Side-chain replacements in a nanobody designed against a DUF5615 protein

The target is a DUF5615 domain-containing protein from Cytophagales: MLMLILDAHIPPGLALWITSTFNLECYSAVYLNLRDSNDRENFFAAREKNAIVITKDDDFVSLLNRHGAPPKVIWLTCGNTSKNRLREIFEKNLFRAIQLLETTDLVEITGH

The starting binder is a nanobody (VHH) of 125 residues: QVQLVESGGGLVQAGGSLRLSCAASGFRFSGYTVAWFRRAPGKEREFVAAISGSYGLIYYADSVKGRFTISRDHAKNTVSLQMNSLRPEDTAVYYCAASKIVSVDGPYNGRGFYWGQGTRVTVSA

Predicted complex (target, then binder):
């Protein structure tokens, strides 16, 4: 089962929406009690779960460069956006991002 | 040491063509995003075109779509930009850039890229 983890900076309600809309297993870091953990701890927790991390935080990208996958990372560079805009971005791009992660460890979604 | 070397710039009349080339040493372009950016006098750097990832996904800025063609030669480890129907507003220094970042929806903004020194293209009226 493919597992996705949303970084704590992404609205937690999107995890349930992604799960129902895309028929994927998606959890918020808030739900997983990882909100107060540092980025390194969250990185290695995601590794243990063999999860894909969806994050806005470039510190996660730095951890990936240093320690390698797993986890694989979807990096959102769209800035602060409304919940509705994030849904549009995911509707357009999420499956394609997951497909691209078959051949790379890091994918960017710009929201363009 | 990682290096990107651009070539093929020069002076050309409007309506003409040029072919730019970008060669990499110290790494292989396979799996990378390779992009062309340009900087016109007095303007900010702007995205032109990219070829990205193992599948070779291709992106163009609207201003060059239909006139420019990006291509990749794995054997030579090069990326080329064929520029046709050139206009005076295409005058700029053109930079080759590369990154392991693969963007689903381009365009790229240049963060996390290795950069070449640039090659000058001048398009006369």

The site combines a target strand spanning Leu106 to Ile109, a helix carrying Asn93, Arg96, Ala97 and Leu100, and the tail from Thr110 to His112. The binder's CDR3 loop hydrogen-bonds to the strand, backbone to backbone, while CDR2 rests against the helix. Residues are numbered sequentially along each chain, not by an antibody scheme.

All structures and outcomes here are computed predictions, and no binding has been measured. Each mutant carries one replacement and is compared with the parent, the best design up to that point.

Q: What does Val104Arg, in the binder's CDR3, do?

A: The mutant ranks far worse. Valine nestles between the target's helix and its Ile109, with a backbone hydrogen bond to target Glu108. With arginine, no reliable complex is predicted, probably because a long, charged side chain cannot fit this recess.

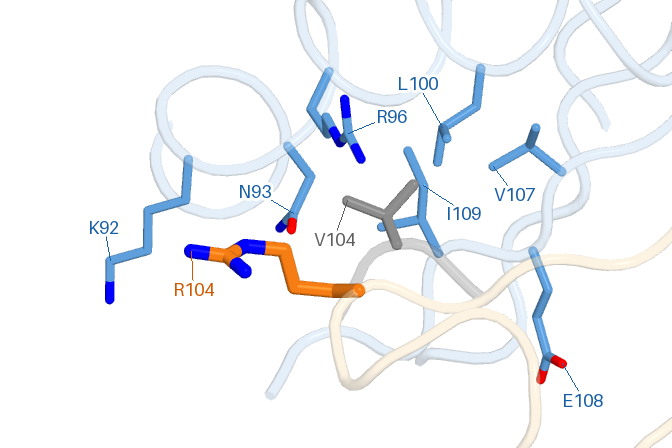
Val104Arg, with the old side chain in gray, the new one in orange, and target residues including Asn93, Arg96 and Ile109 in blue. The close-ups each come from a single predicted structure, whose polar contacts are dashed; the text follows the consensus of the predictions, so the two can differ.

Q: How does Pro107Arg, further along CDR3, fare?

A: It ranks about the same, so the parent stays. Proline touches target His112, and arginine reaches target Thr110 as well. Binder Asp105, however, loses its contacts with target Asn93 and Ile109 and its hydrogen bond to His112, so gains and losses may cancel.

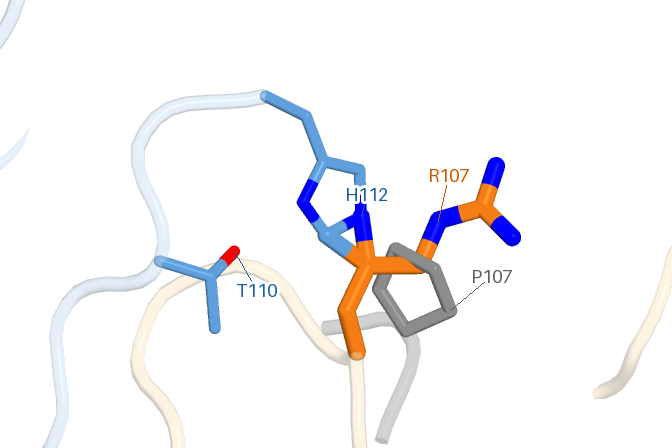
Pro107Arg beside target Thr110 and His112.

Q: What about Val104Tyr in the binder?

A: This ranks far worse. Valine's fit between helix and strand gives way to an uncertain binding mode. Since tyrosine is neutral, bulk is the likely problem it shares with arginine.

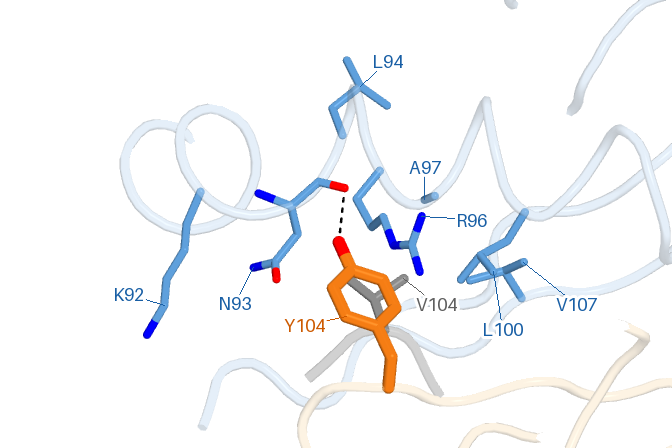
Val104Tyr with target Asn93, Arg96, Ala97 and Leu100.

Q: What follows from Val102His in CDR3?

A: A far worse ranking. Valine leans on target Leu100 and pairs its backbone with target Glu108, whereas the mutant cannot be placed with confidence. A larger, polar ring probably suits this hydrophobic spot poorly.

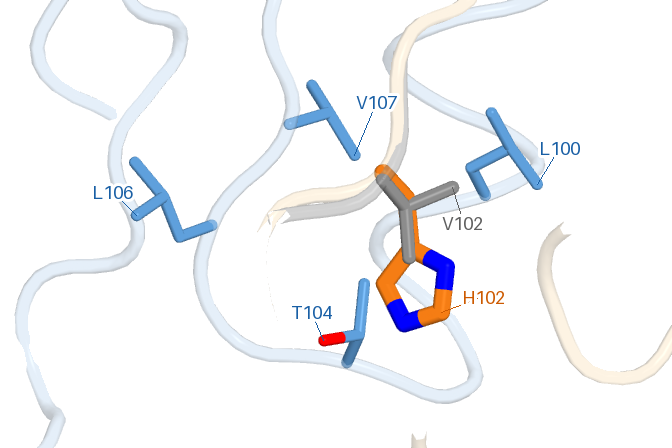
Val102His among target Leu100, Thr104, Leu106 and Val107.

Q: How does the binder respond to Tyr108His in CDR3?

A: It ranks worse. Tyrosine only grazes target Glu108, yet with histidine the predicted complex becomes unreliable. So slight a contact does not explain the result.

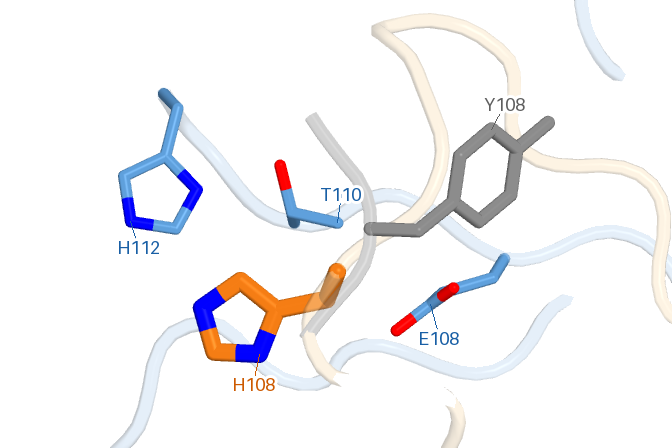
Tyr108His near target Glu108, Thr110 and His112.

Q: What happens with Gly106Asn in CDR3?

A: The mutant ranks far worse. Glycine brushes target Thr110 and His112, and asparagine leaves the docking unresolved. The loop may need glycine's backbone flexibility, or may lack room for a side chain.

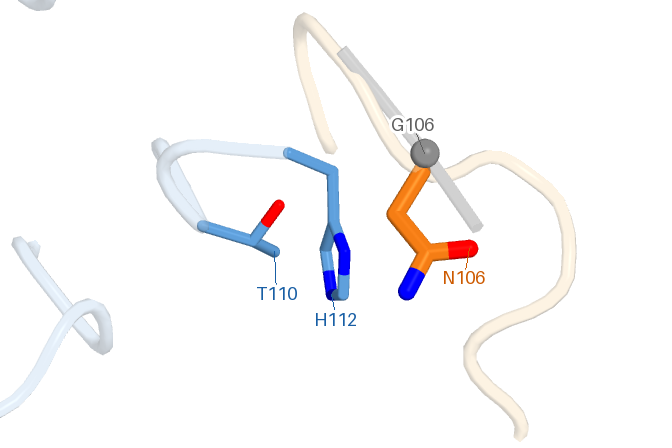
Gly106Asn next to target Thr110 and His112.

Q: Where does the CDR3 replacement Ser103Phe rank?

A: Far worse than the parent. Serine makes only glancing contact with target Glu108 and Thr110, but phenylalanine yields no trustworthy complex. Its ring may disturb the neighbouring backbone pairing.

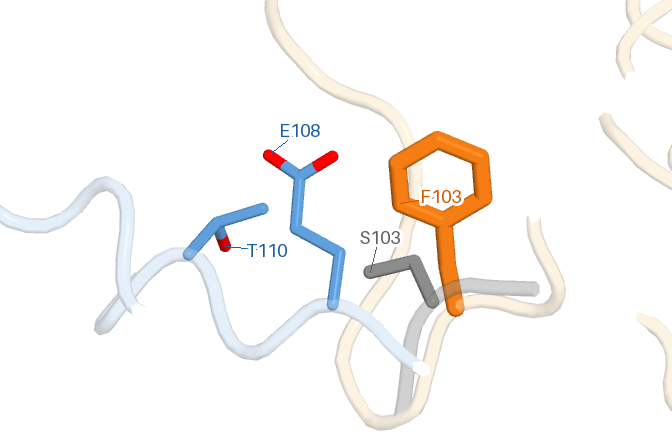
Ser103Phe with target Glu108 and Thr110.

Q: What does Pro107Thr do in CDR3?

A: It ranks far better and becomes the parent. Threonine keeps proline's contact with target His112 and adds Thr110. Binder Asn109 now touches target Thr77 and makes a backbone hydrogen bond to target Glu108, while binder Leu57 and Asp105 lose contacts with the helix. Arginine reaches the same tail residues without benefit, so the added Thr110 contact is unlikely to be the whole reason. A small residue free of proline's ring may let the loop settle more closely along the strand.

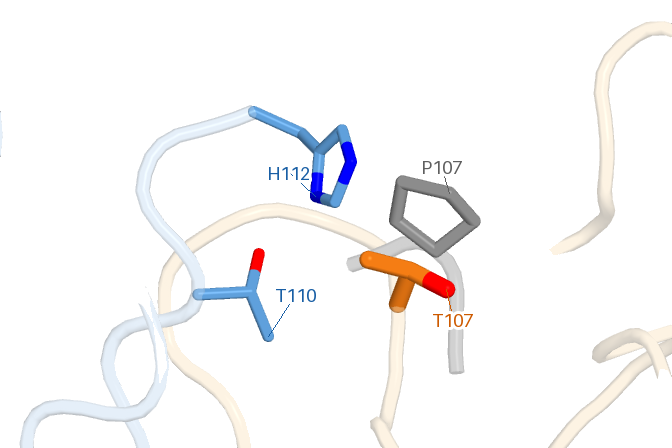
Pro107Thr beside target Thr110 and His112.

Q: On this parent, how does Asp105Arg in CDR3 fare?

A: It ranks far worse. Aspartate lies against target Ile109 and hydrogen-bonds to the Thr110 side chain and the backbone of Thr110 and Gly111. With arginine the binder's placement is uncertain. A carboxylate can accept hydrogen bonds from backbone amides, a job the longer, positive arginine is unlikely to take over.

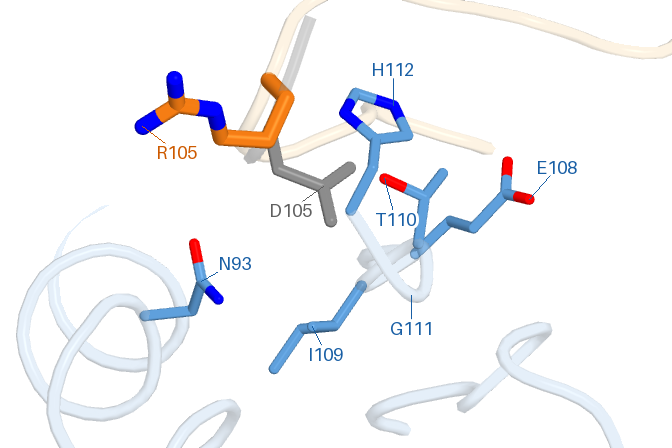
Asp105Arg with target Asn93 and the stretch from Glu108 to His112.

Q: What is the effect of Tyr55Val, in the binder's CDR2?

A: The mutant ranks better and is carried forward. In the parent, tyrosine touches target Thr103. Valine has no consistent partner, and a backbone hydrogen bond from binder Lys100 to target Thr104 also disappears. These losses do not account for the improvement.

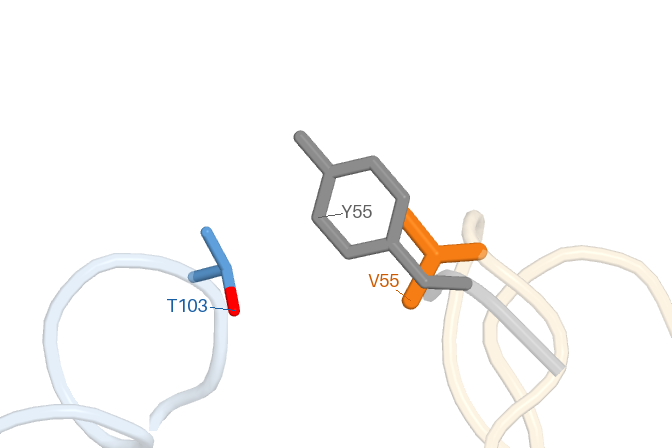
Tyr55Val near target Thr103.

Q: And Asn109Asp, in CDR3?

A: That ranks far worse. Asparagine touches target Thr77 and bonds through its backbone to target Glu108, while aspartate gives no dependable arrangement. The two are nearly the same shape, which points to repulsion between the new negative charge and that glutamate.

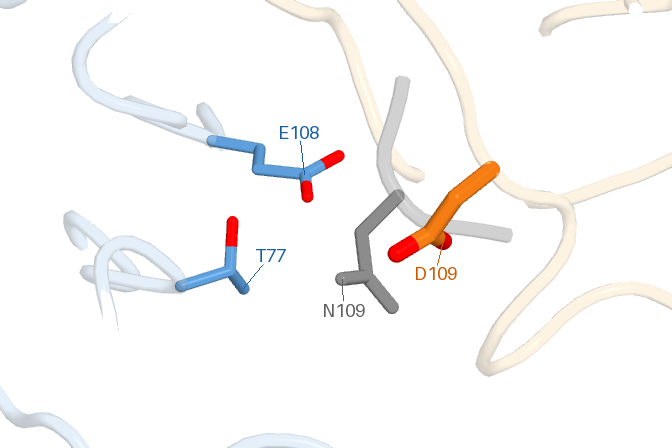
Asn109Asp with target Thr77 and Glu108.

Q: How does the binder replacement Tyr108Trp compare with the parent?

A: It ranks far worse. Tyrosine only skims target Glu108 and Thr110, yet tryptophan leaves the complex in doubt. As both a smaller and a larger ring lose ground, tyrosine may help shape CDR3 in a way its target contacts do not reveal.

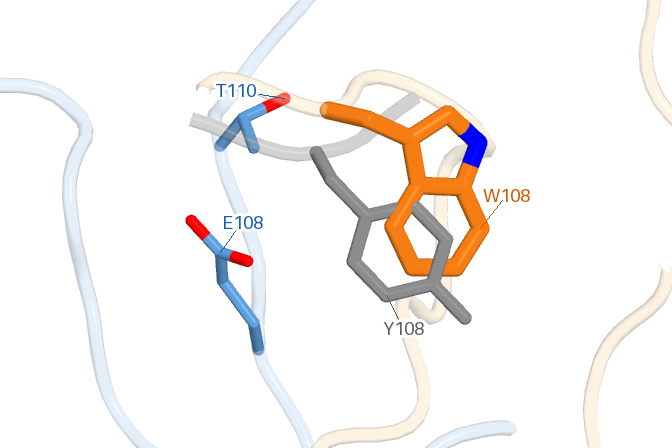
Tyr108Trp near target Glu108 and Thr110.

Q: What comes of Asp105Asn in the binder?

A: A mutant that ranks far worse. Asparagine hydrogen-bonds to target Asn93 and Thr110 but gives up aspartate's bonds to the backbone of Thr110, Gly111 and His112. Binder Thr107 also loses touch with that tail. Turning an acceptor oxygen into a donor and removing the charge seems enough to undo the modelled grip.

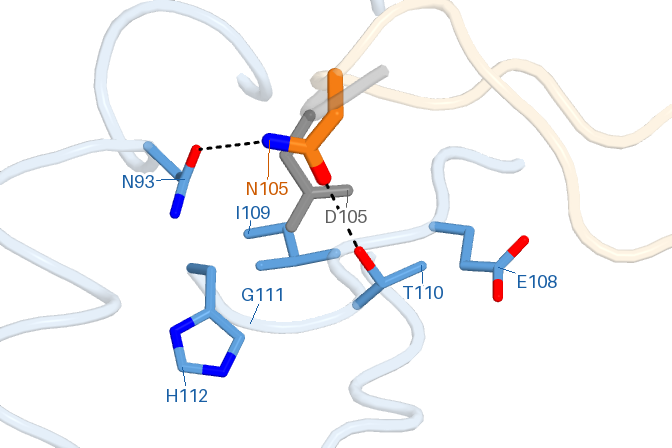
Asp105Asn with target Asn93, Thr110, Gly111 and His112.

Q: What does Val104Arg do now that the binder carries Val55 and Thr107?

A: Again it ranks far worse. Valine here contacts target Asn93, Arg96, Leu100 and Ile109, and arginine once more prevents a confident prediction. The recess appears no more accommodating in this parent.

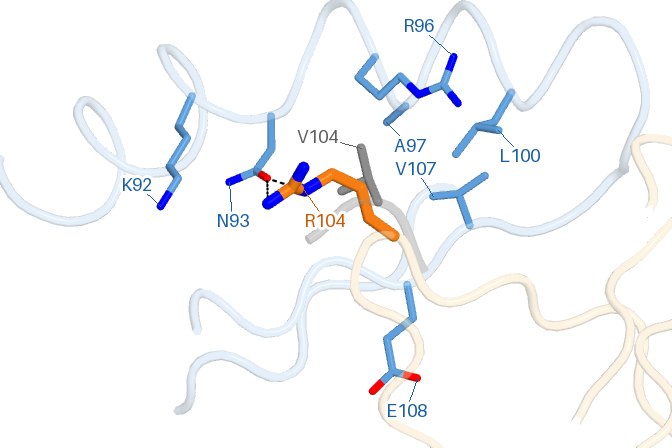
Val104Arg among target Asn93, Arg96, Ala97 and Leu100.

Q: Where does Arg111Gly, late in CDR3, rank?

A: About level with the parent, which is kept. Arginine forms a salt bridge with target Asp58 and lies against Trp75, which glycine scarcely reaches. New hydrogen bonds between binder Asn109 and target Thr77 may compensate, or the salt bridge may simply be worth little.

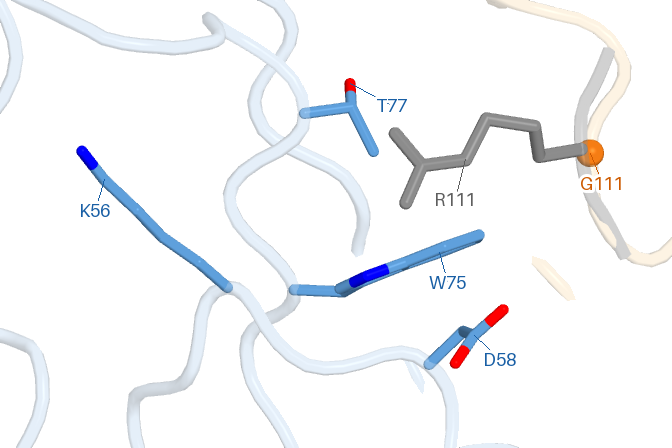
Arg111Gly with target Lys56, Asp58, Trp75 and Thr77.

Q: How does Ser103Asn in CDR3 turn out?

A: It ranks far worse. Serine lightly touches target Leu100 and Glu108, while asparagine hydrogen-bonds to Glu108 and Thr110. But binder Asp105 loses its own bonds to target Thr110 and its contact with Ile109. Together with the phenylalanine mutant, this suggests that larger side chains here disrupt more valuable neighbouring interactions.

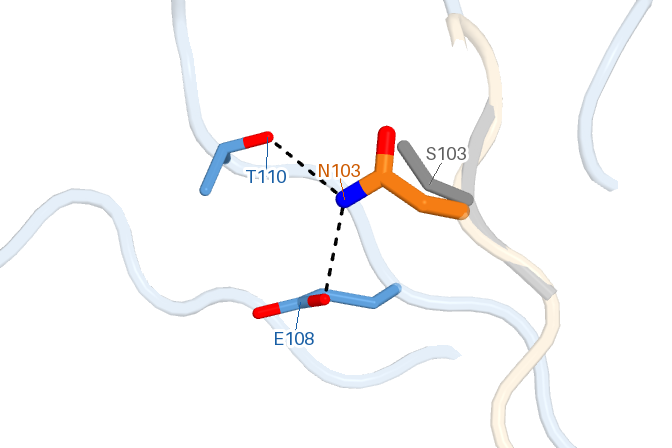
Ser103Asn beside target Glu108 and Thr110.

Q: What happens with Ile101Lys, early in CDR3?

A: The ranking is far worse. Lysine retains isoleucine's contacts with target Trp75, Leu106 and Glu108 and adds a salt bridge to the glutamate, but binder Thr107 comes away from the target's tail. Placing a charge beside hydrophobic side chains probably costs more than the bridge returns.

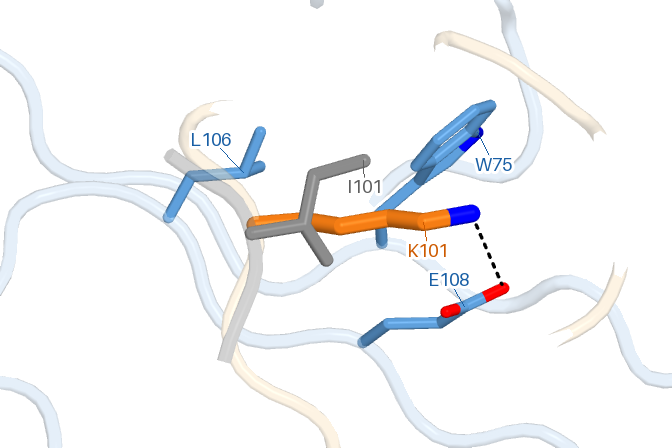
Ile101Lys with target Trp75, Leu106 and Glu108.

Q: What about Asn109Ser in CDR3?

A: This mutant ranks better and becomes the parent. Serine gives up asparagine's contact with target Thr77, keeps the backbone bond to target Glu108 and adds a side-chain hydrogen bond to it. Binder Arg111 now touches target Thr77, and binder Val104 touches the glutamate. A small, neutral donor plausibly suits this acidic neighbour, in keeping with the poor showing of aspartate.

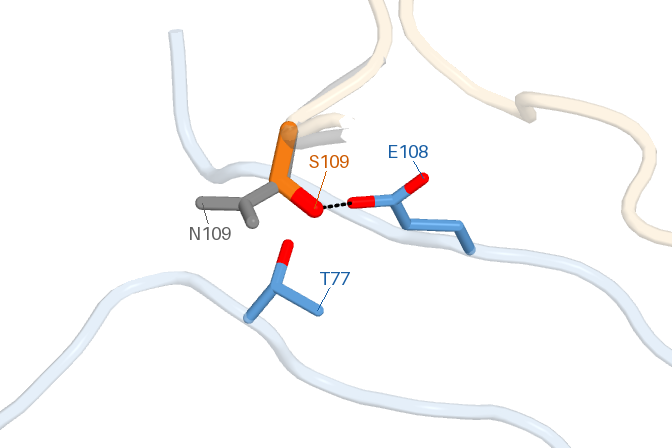
Asn109Ser with target Thr77 and Glu108.

The best design overall carries Tyr55Val, Pro107Thr and Asn109Ser, and ranks far better than the start, with a confidently predicted interface: QVQLVESGGGLVQAGGSLRLSCAASGFRFSGYTVAWFRRAPGKEREFVAAISGSVGLIYYADSVKGRFTISRDHAKNTVSLQMNSLRPEDTAVYYCAASKIVSVDGTYSGRGFYWGQGTRVTVSA

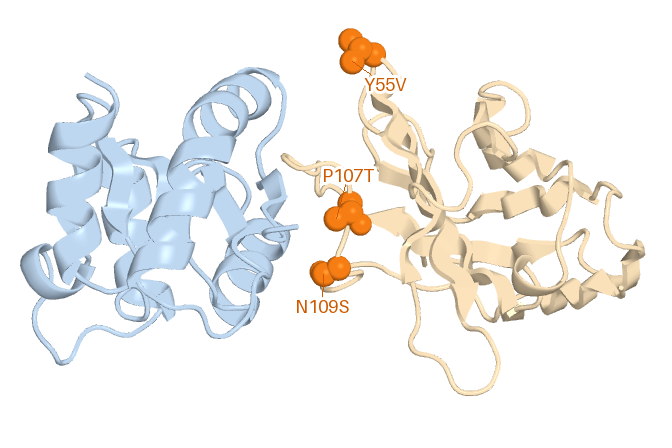
The whole final complex, with the target in pale blue, the binder in pale orange, and the side chains from Tyr55Val, Pro107Thr and Asn109Ser as orange spheres.

For this target, the predictions favor a CDR3 that pairs its backbone with the strand at target Leu106 and Glu108 and presents compact hydrophobic side chains. Binder Ile101 covers target Trp75 and Leu106, binder Val102 meets target Leu100, and binder Val104 fills the recess between helix and strand. The target's tail is best met by aspartate at binder position 105, supported by threonine at 107, and target Glu108 by serine at binder position 109.

Elsewhere in the binder, the predictions favor keeping Ser103, Gly106 and Tyr108 despite their light contacts. Position 55 does better with valine than tyrosine, and the salt bridge from Arg111 appears dispensable. The replacements to avoid are those that add bulk at binder positions 102, 103, 104 or 106, put a positive charge at 101 or a negative one at 109, or remove the carboxylate at 105, even where they bring a new hydrogen bond or salt bridge.